# Substitutions in a Minibinder Directed at Parvalbumin

The target was the calcium-binding protein parvalbumin: MSLTSILSADAIDCALKDCQAPDSFSPKKFFQLCGMTKKSPQDVKNIFNILDNDASGFIEEDELKFFLQRFSGGARVLTDKETKAFLAAADDDSDGKIGAEEFQAMVLS

The starting design was a 75-residue minibinder: SNNNAYLTAEEEIELRYLFNRTMYLVEKIRKLGASERDIRAIMALVEAYRRTRSARILKEAIMIAKRVKRRLEAQ

This is the structural model for those sequences.
């Protein structure tokens, strides 16, 4: 199942354009622009499961580094600064990875 | 309808993503001091991926690279 089955392709494109410049990515702004913040908790859980490509139950640092590429094959790689900030914003217990509940809280809060 | 026509746009995005993650993890473990034997084992899977275009092979490479990374970080 692709992310575009849940999120509008136009909204995704808008969100990607907004953060094209290195170090311009903000997770909360990206979630708002791509429409994630208006989805049900179940839809957000489904998005998490898509993003958790390894089915480990967690999104890890290497998956966050290439986060934007999950939305478009030509998207840029996040900078190390952006990746660390993304993880810090979601990782309440500082275990270096994002669980489903941490992800949902970050998107819907 | 040749074999190249069987990859969807979604499948191509996934392969590119998995390849980029694999190479990122290889570079990380090199900096952590991974042995040449471990690097060669992972890179053999990358070469097999290039021939087969199999996402499963890249996922195996990622799994091994993450296992090496965890071992090195525990030292």
């Amino acid at each position: 199942m692709s992310l575009t089955s849940i999120l509008s392709a136009d909204a995704i494109d808008c969100a990607l354009k907004d953060c094209q410049a290195p170090d311009s990515f903000s997770p909360k702004k990206f979630f708002q622009l791509c429409g994630m913040t208006k989805k049900s908790p179940q839809d957000v859980k489904n998005i998490f499961n898509i993003l958790d490509n390894d089915a480990s139950g967690f999104i890890e640092e290497d998956e966050l580094k290439f986060f934007l590429q999950r939305f478009s094959g030509g998207a840029r790689v996040l900078t190390d600064k952006e990746t660390k900030a993304f993880l810090a914003a979601a990782d309440d217990d500082s275990d270096g990875k994002i669980g489903a509940e941490e992800f949902q809280a970050m998107v819907l809060s | 309808s040749n074999n190249n026509a069987y990859l969807t746009a979604e499948e191509e995005i996934e392969l590119r993503y998995l390849f980029n993650r694999t190479m990122y993890l290889v570079e990380k473990i090199r900096k952590l001091g991974a042995s040449e034997r471990d690097i060669r084992a992972i890179m053999a899977l990358v070469e097999a991926y290039r021939r087969t275009r199999s996402a499963r092979i890249l996922k195996e490479a990622i799994m091994i690279a993450k296992r090496v990374k965890r071992r090195l970080e525990a030292q």

All structures and binding outcomes described here were computational predictions; none came from an experiment.

The site on the target comprised an acidic patch (D54 and E60 to E63), a helical surface around F66, and a loop containing S72 and G73. From binder helix 1, Y17, N20, R21 and Y24 surrounded target F66, while R21 and K28 formed salt bridges with the acidic patch, as did K66 from binder helix 3. Each candidate was made from the template, meaning the best design up to that point, and its substitutions were kept only if predicted binding improved.

## Y to D at position 17

Changing Y to D at position 17 greatly reduced predicted binding. The tyrosine had rested against target N53, F66 and R70, and the candidate could not be placed reliably. A short, charged aspartate probably could not cover the same surface.

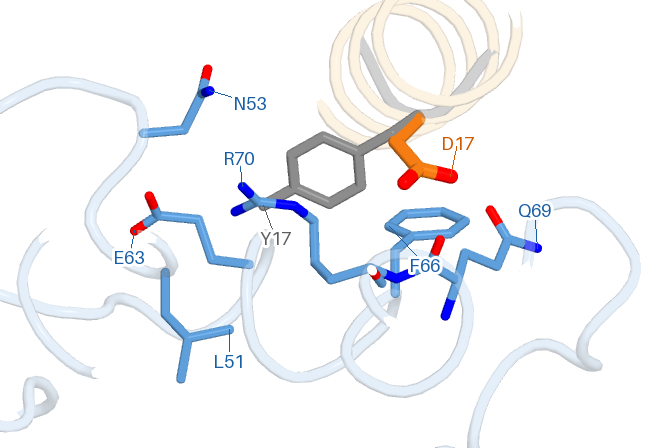
Y to D at position 17, overlaid on the template's pose, with the old side chain gray, the new one orange and target residues, including N53, F66 and R70, blue. Each close-up shows one of several predicted models, with close polar atoms joined by dashes; the text goes by what most predictions agree on, which may be fewer bonds.

## Y to G at position 17, I to R at position 62

With Y to G at position 17 and I to R at position 62, the candidate was predicted to bind far worse, and its pose was uncertain. I62, on binder helix 3, had only grazed target D54, making the lost ring the likelier cause, although neither substitution was tested alone.

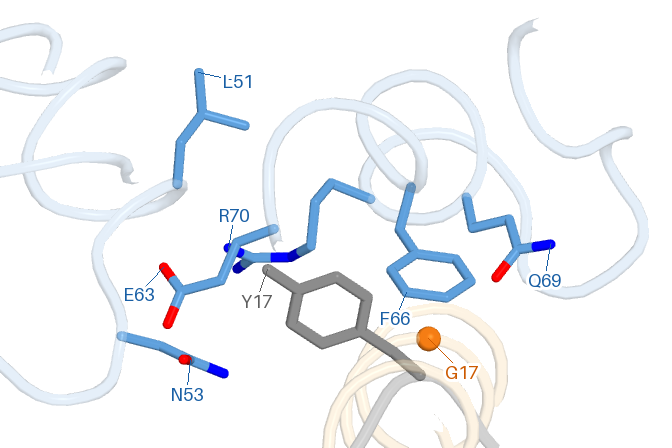
Y to G at position 17, near target N53, F66 and R70.

## L to Y at position 18, R to Y at position 21

Predicted binding was reduced by L to Y at position 18 with R to Y at position 21. Binder L18 had scarcely reached target N53, whereas R21 had formed salt bridges with target D54 and D62. No dependable pose emerged, perhaps because neutral tyrosine cannot replace those charge pairs.

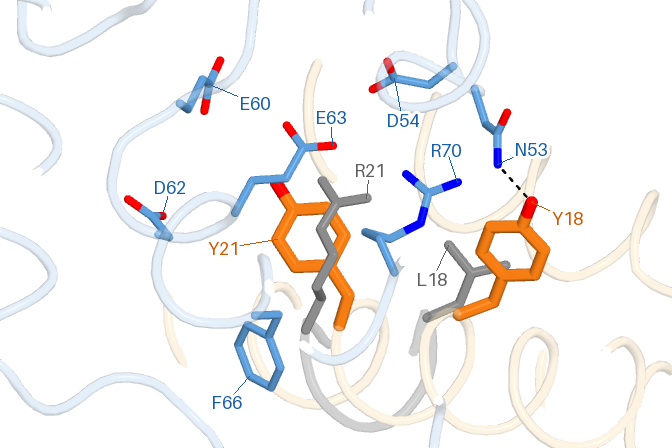
L to Y at position 18 and R to Y at position 21, near target N53, D54 and D62.

## I to M at position 39, I to H at position 62

Combining I to M at position 39 with I to H at position 62 sharply reduced predicted binding and left the pose unresolved. I39, on binder helix 2, had made no consistent contact, and I62 had merely brushed target D54. The contacts did not explain the loss.

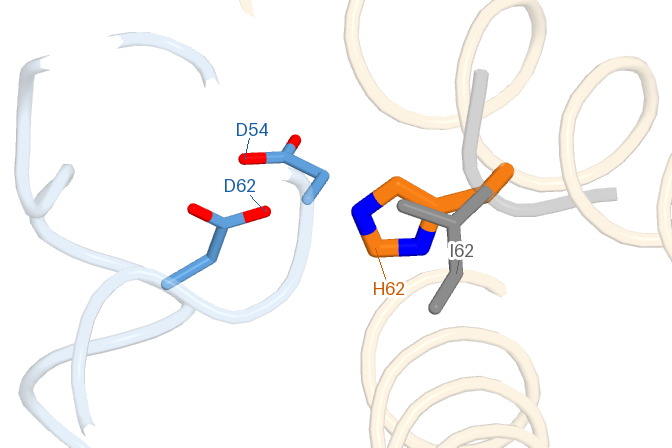
I to H at position 62, near target D54 and D62.

## N to D at position 20, L to R at position 25

The candidate carrying N to D at position 20 and L to R at position 25 was predicted to bind better and became the template. Like the asparagine, D20 lay against target F66 and hydrogen-bonded to target Q69. Where L25 had simply touched target D62, R25 added salt bridges to target E60 and D62.

Binder R21 also gained a hydrogen bond to target N53 and a salt bridge to target E63, while binder K66 lost its bridge to target D62. A new positive charge facing the acidic patch plausibly helped, but the two substitutions were not separated.

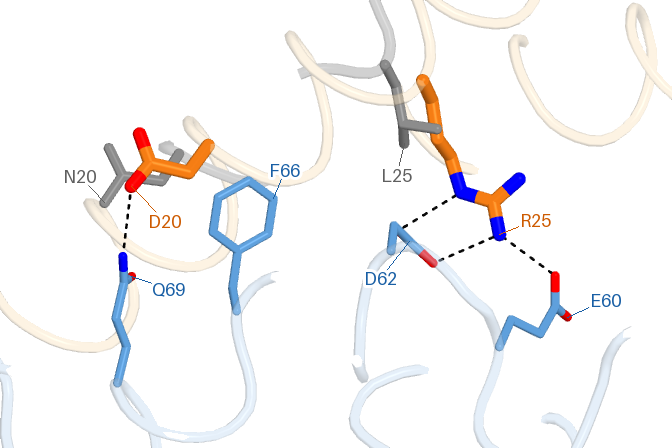
N to D at position 20 and L to R at position 25, with target E60, D62, F66 and Q69.

## I to M at position 13

Substituting I to M at position 13 improved predicted binding and was carried forward. On helix 1, the isoleucine had contacted target G73; methionine reached target S72 too. Its longer, flexible side chain probably followed the loop more closely.

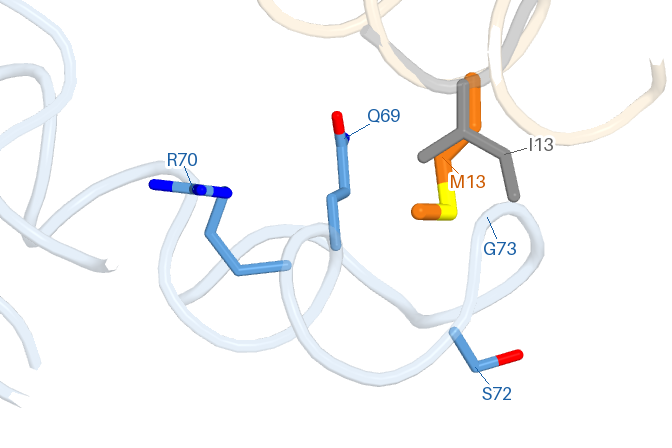
I to M at position 13, beside target S72 and G73.

## R to G at position 21

Predicted binding fell steeply with R to G at position 21. The arginine had engaged target N53, D54, D62, E63 and F66, apparently tying the acidic patch to the aromatic surface. With glycine, which has no side chain, no reliable pose remained.

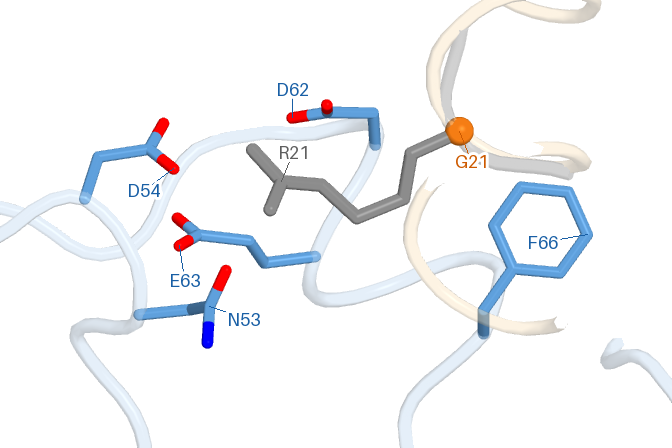
R to G at position 21, overlaid on the template's pose near target D54, D62 and E63.

## Y to N at position 6, I to L at position 64

The design with Y to N at position 6 and I to L at position 64 was predicted to bind worse. These positions, in a loop and helix 3 respectively, made no lasting target contact before or after. Binder K66 lost its salt bridge to target D54, suggesting an indirect effect.

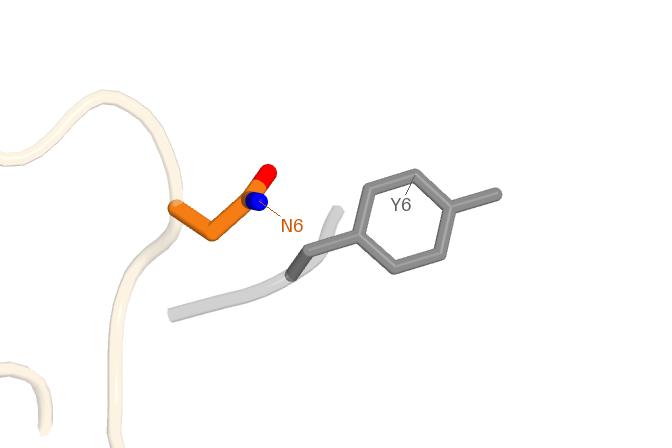
Y to N at position 6, with the template overlaid on the candidate's pose and no target residue nearby.

## E to R at position 60, I to L at position 64

Pairing E to R at position 60 with I to L at position 64 left predicted binding essentially unchanged, so the template stood. Neither helix 3 position engaged the target consistently in either form.

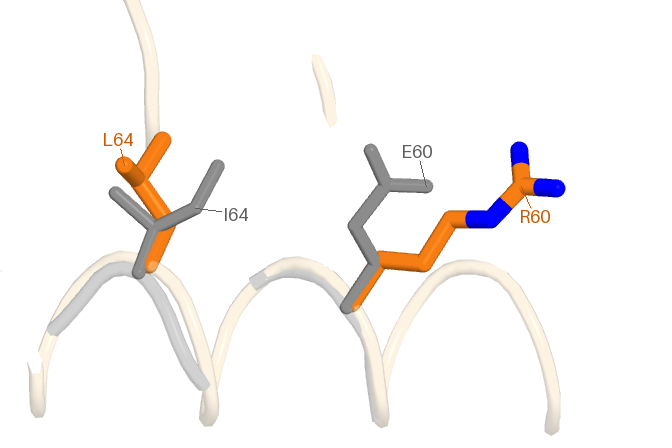
E to R at position 60 and I to L at position 64, with no target residue nearby.

## E to R at position 12, I to L at position 64

Predicted binding was improved by E to R at position 12 with I to L at position 64, and both entered the template. Neither position held a persistent target contact before or after, so contacts offered no explanation. Since L64 had accompanied no gain earlier, the charge reversal on helix 1 may have mattered, but it was never isolated.

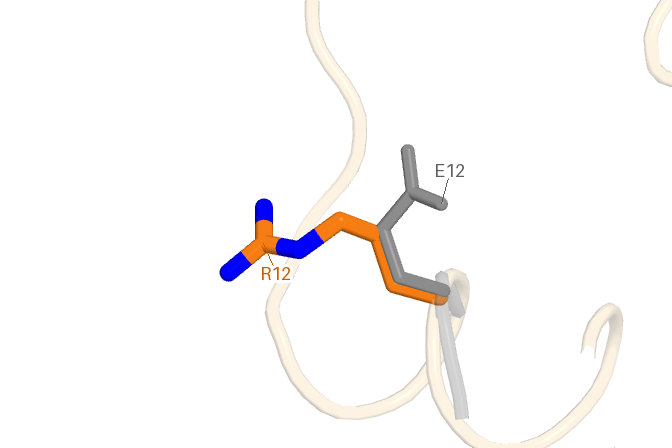
E to R at position 12, with no target residue nearby.

## L to E at position 18

After L to E at position 18, the design was predicted to bind much worse and had no clear pose. The leucine's marginal contact with target N53 did not account for this; the new carboxylate may have been repelled by the acidic patch.

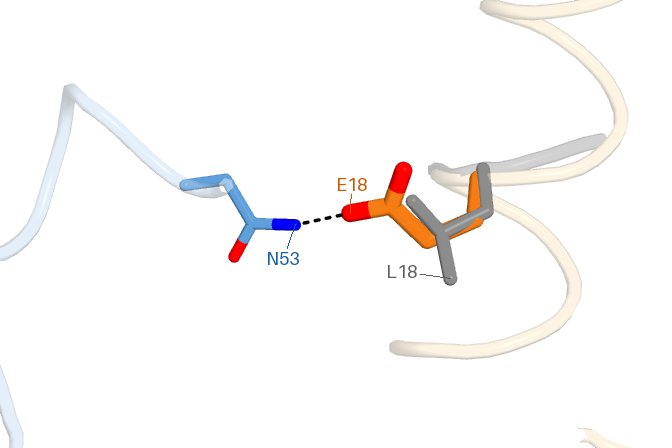
L to E at position 18, beside target N53.

## R to N at position 16, K to R at position 66

Together, R to N at position 16 and K to R at position 66 greatly reduced predicted binding. R66 preserved the lysine's salt bridges to target D54 and E60, but N16, on helix 1, lost the hydrogen bond to the backbone of target G73. Binder M13 and D20 also lost their links to target S72 and Q69 respectively, although binder R25 gained a bridge to target D54. Asparagine was possibly too short to hold the loop.

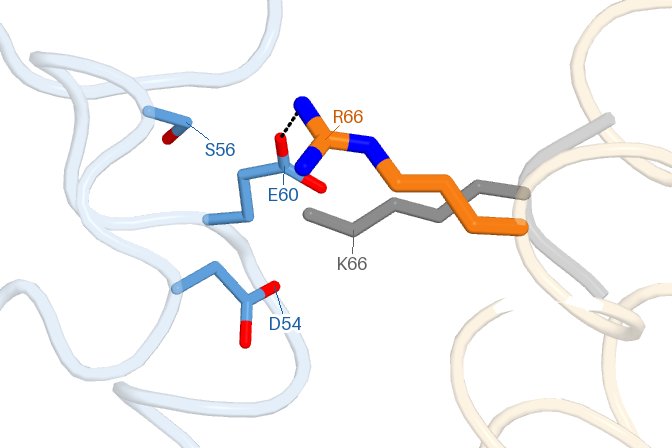
K to R at position 66, near target D54, S56 and E60.

## Y to Q at position 17

The candidate with Y to Q at position 17 was predicted to bind far worse. The template's ring had covered target N53, E63, F66 and R70, and without it the placement was unreliable. Like aspartate and glycine, glutamine lacked the broad aromatic face that seemed to suit this surface.

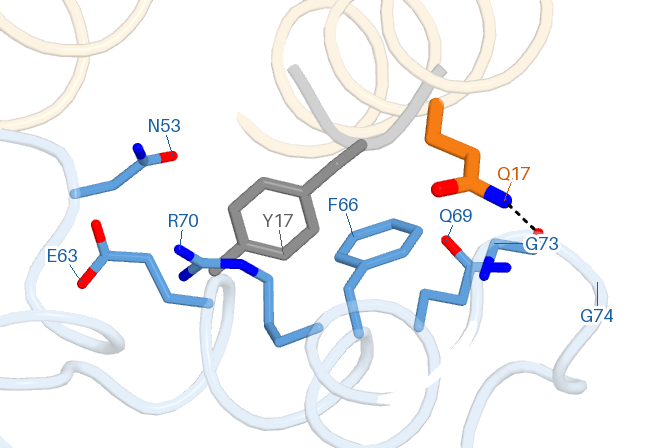
Y to Q at position 17, near target N53, E63, F66 and R70.

## Y to K at position 24, K to Y at position 66

A large reduction in predicted binding followed Y to K at position 24 with K to Y at position 66. Y24 had hydrogen-bonded to target E61 and lain across target E61, D62, K65 and F66, while binder K66 had paired with target D54 and E60. Losing either side chain could have explained the absence of a trustworthy pose.

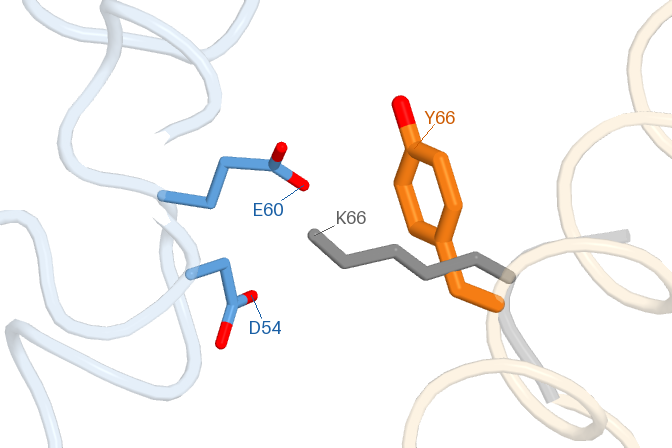
K to Y at position 66, overlaid on the template's pose near target D54 and E60.

## R to H at position 16, R to E at position 25

With R to H at position 16 and R to E at position 25, predicted binding was severely reduced and the pose became doubtful. R16 had bonded to the backbone of target G73, and R25 to target E60 and D62. Histidine may have lacked reach, and glutamate probably repelled those acids.

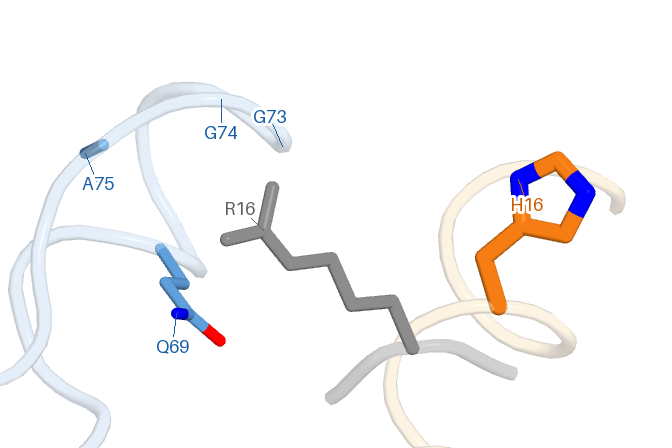
R to H at position 16, near target Q69, G73 and G74.

## Y to E at position 24

On its own, Y to E at position 24 greatly reduced predicted binding. No convincing pose was found, probably because the ring covering target K65 and F66 gave way to a negative charge beside target E61 and D62.

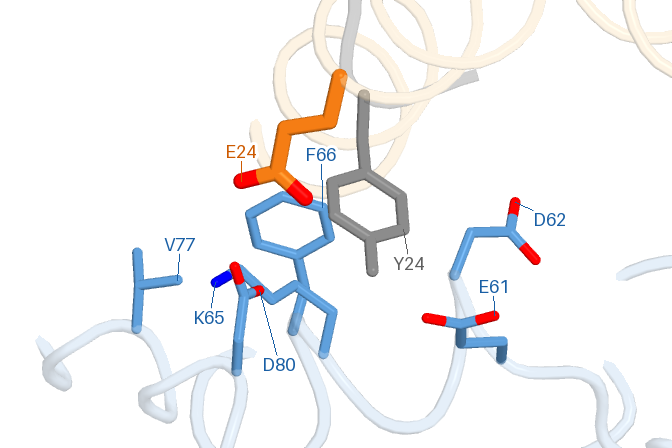
Y to E at position 24, overlaid on the template's pose near target E61, D62, K65 and F66.

## M to Y at position 13, Y to M at position 24

Introducing M to Y at position 13 and Y to M at position 24 gave a candidate predicted to bind far worse, with no settled pose. Tyrosine may have crowded target S72 and G73, where M13 had fitted, while M24 could not reproduce the ring or its hydroxyl's bond to target E61.

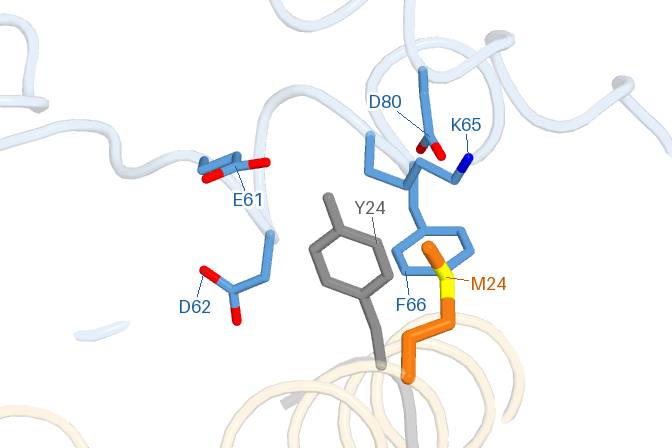
Y to M at position 24, overlaid on the template's pose near target E61, K65 and F66.

## The final design

The best design combined E to R at position 12, I to M at position 13, N to D at position 20, L to R at position 25 and I to L at position 64. It had a confidently modelled interface and was predicted to bind far better than the starting design.

Its sequence was: SNNNAYLTAEERMELRYLFDRTMYRVEKIRKLGASERDIRAIMALVEAYRRTRSARILKEAIMLAKRVKRRLEAQ

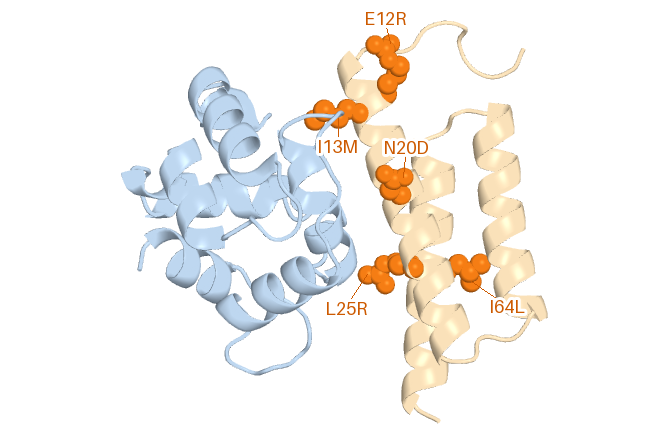
The final complex, with the target pale blue, the binder pale orange and side chains differing from the start as orange spheres.

The predictions favored tyrosines at binder positions 17 and 24, flanking target F66, and long, positively charged side chains facing the acidic patch: binder R21, supported by R25, K28 and K66. At the target's S72 and G73 loop, they favored a flexible methionine at position 13 and, less certainly, a long hydrogen-bond donor at position 16. Either asparagine or aspartate at position 20 could bond to target Q69. They disfavored removing either ring or R21, and placing acidic residues at binder positions 17, 18, 24 and probably 25.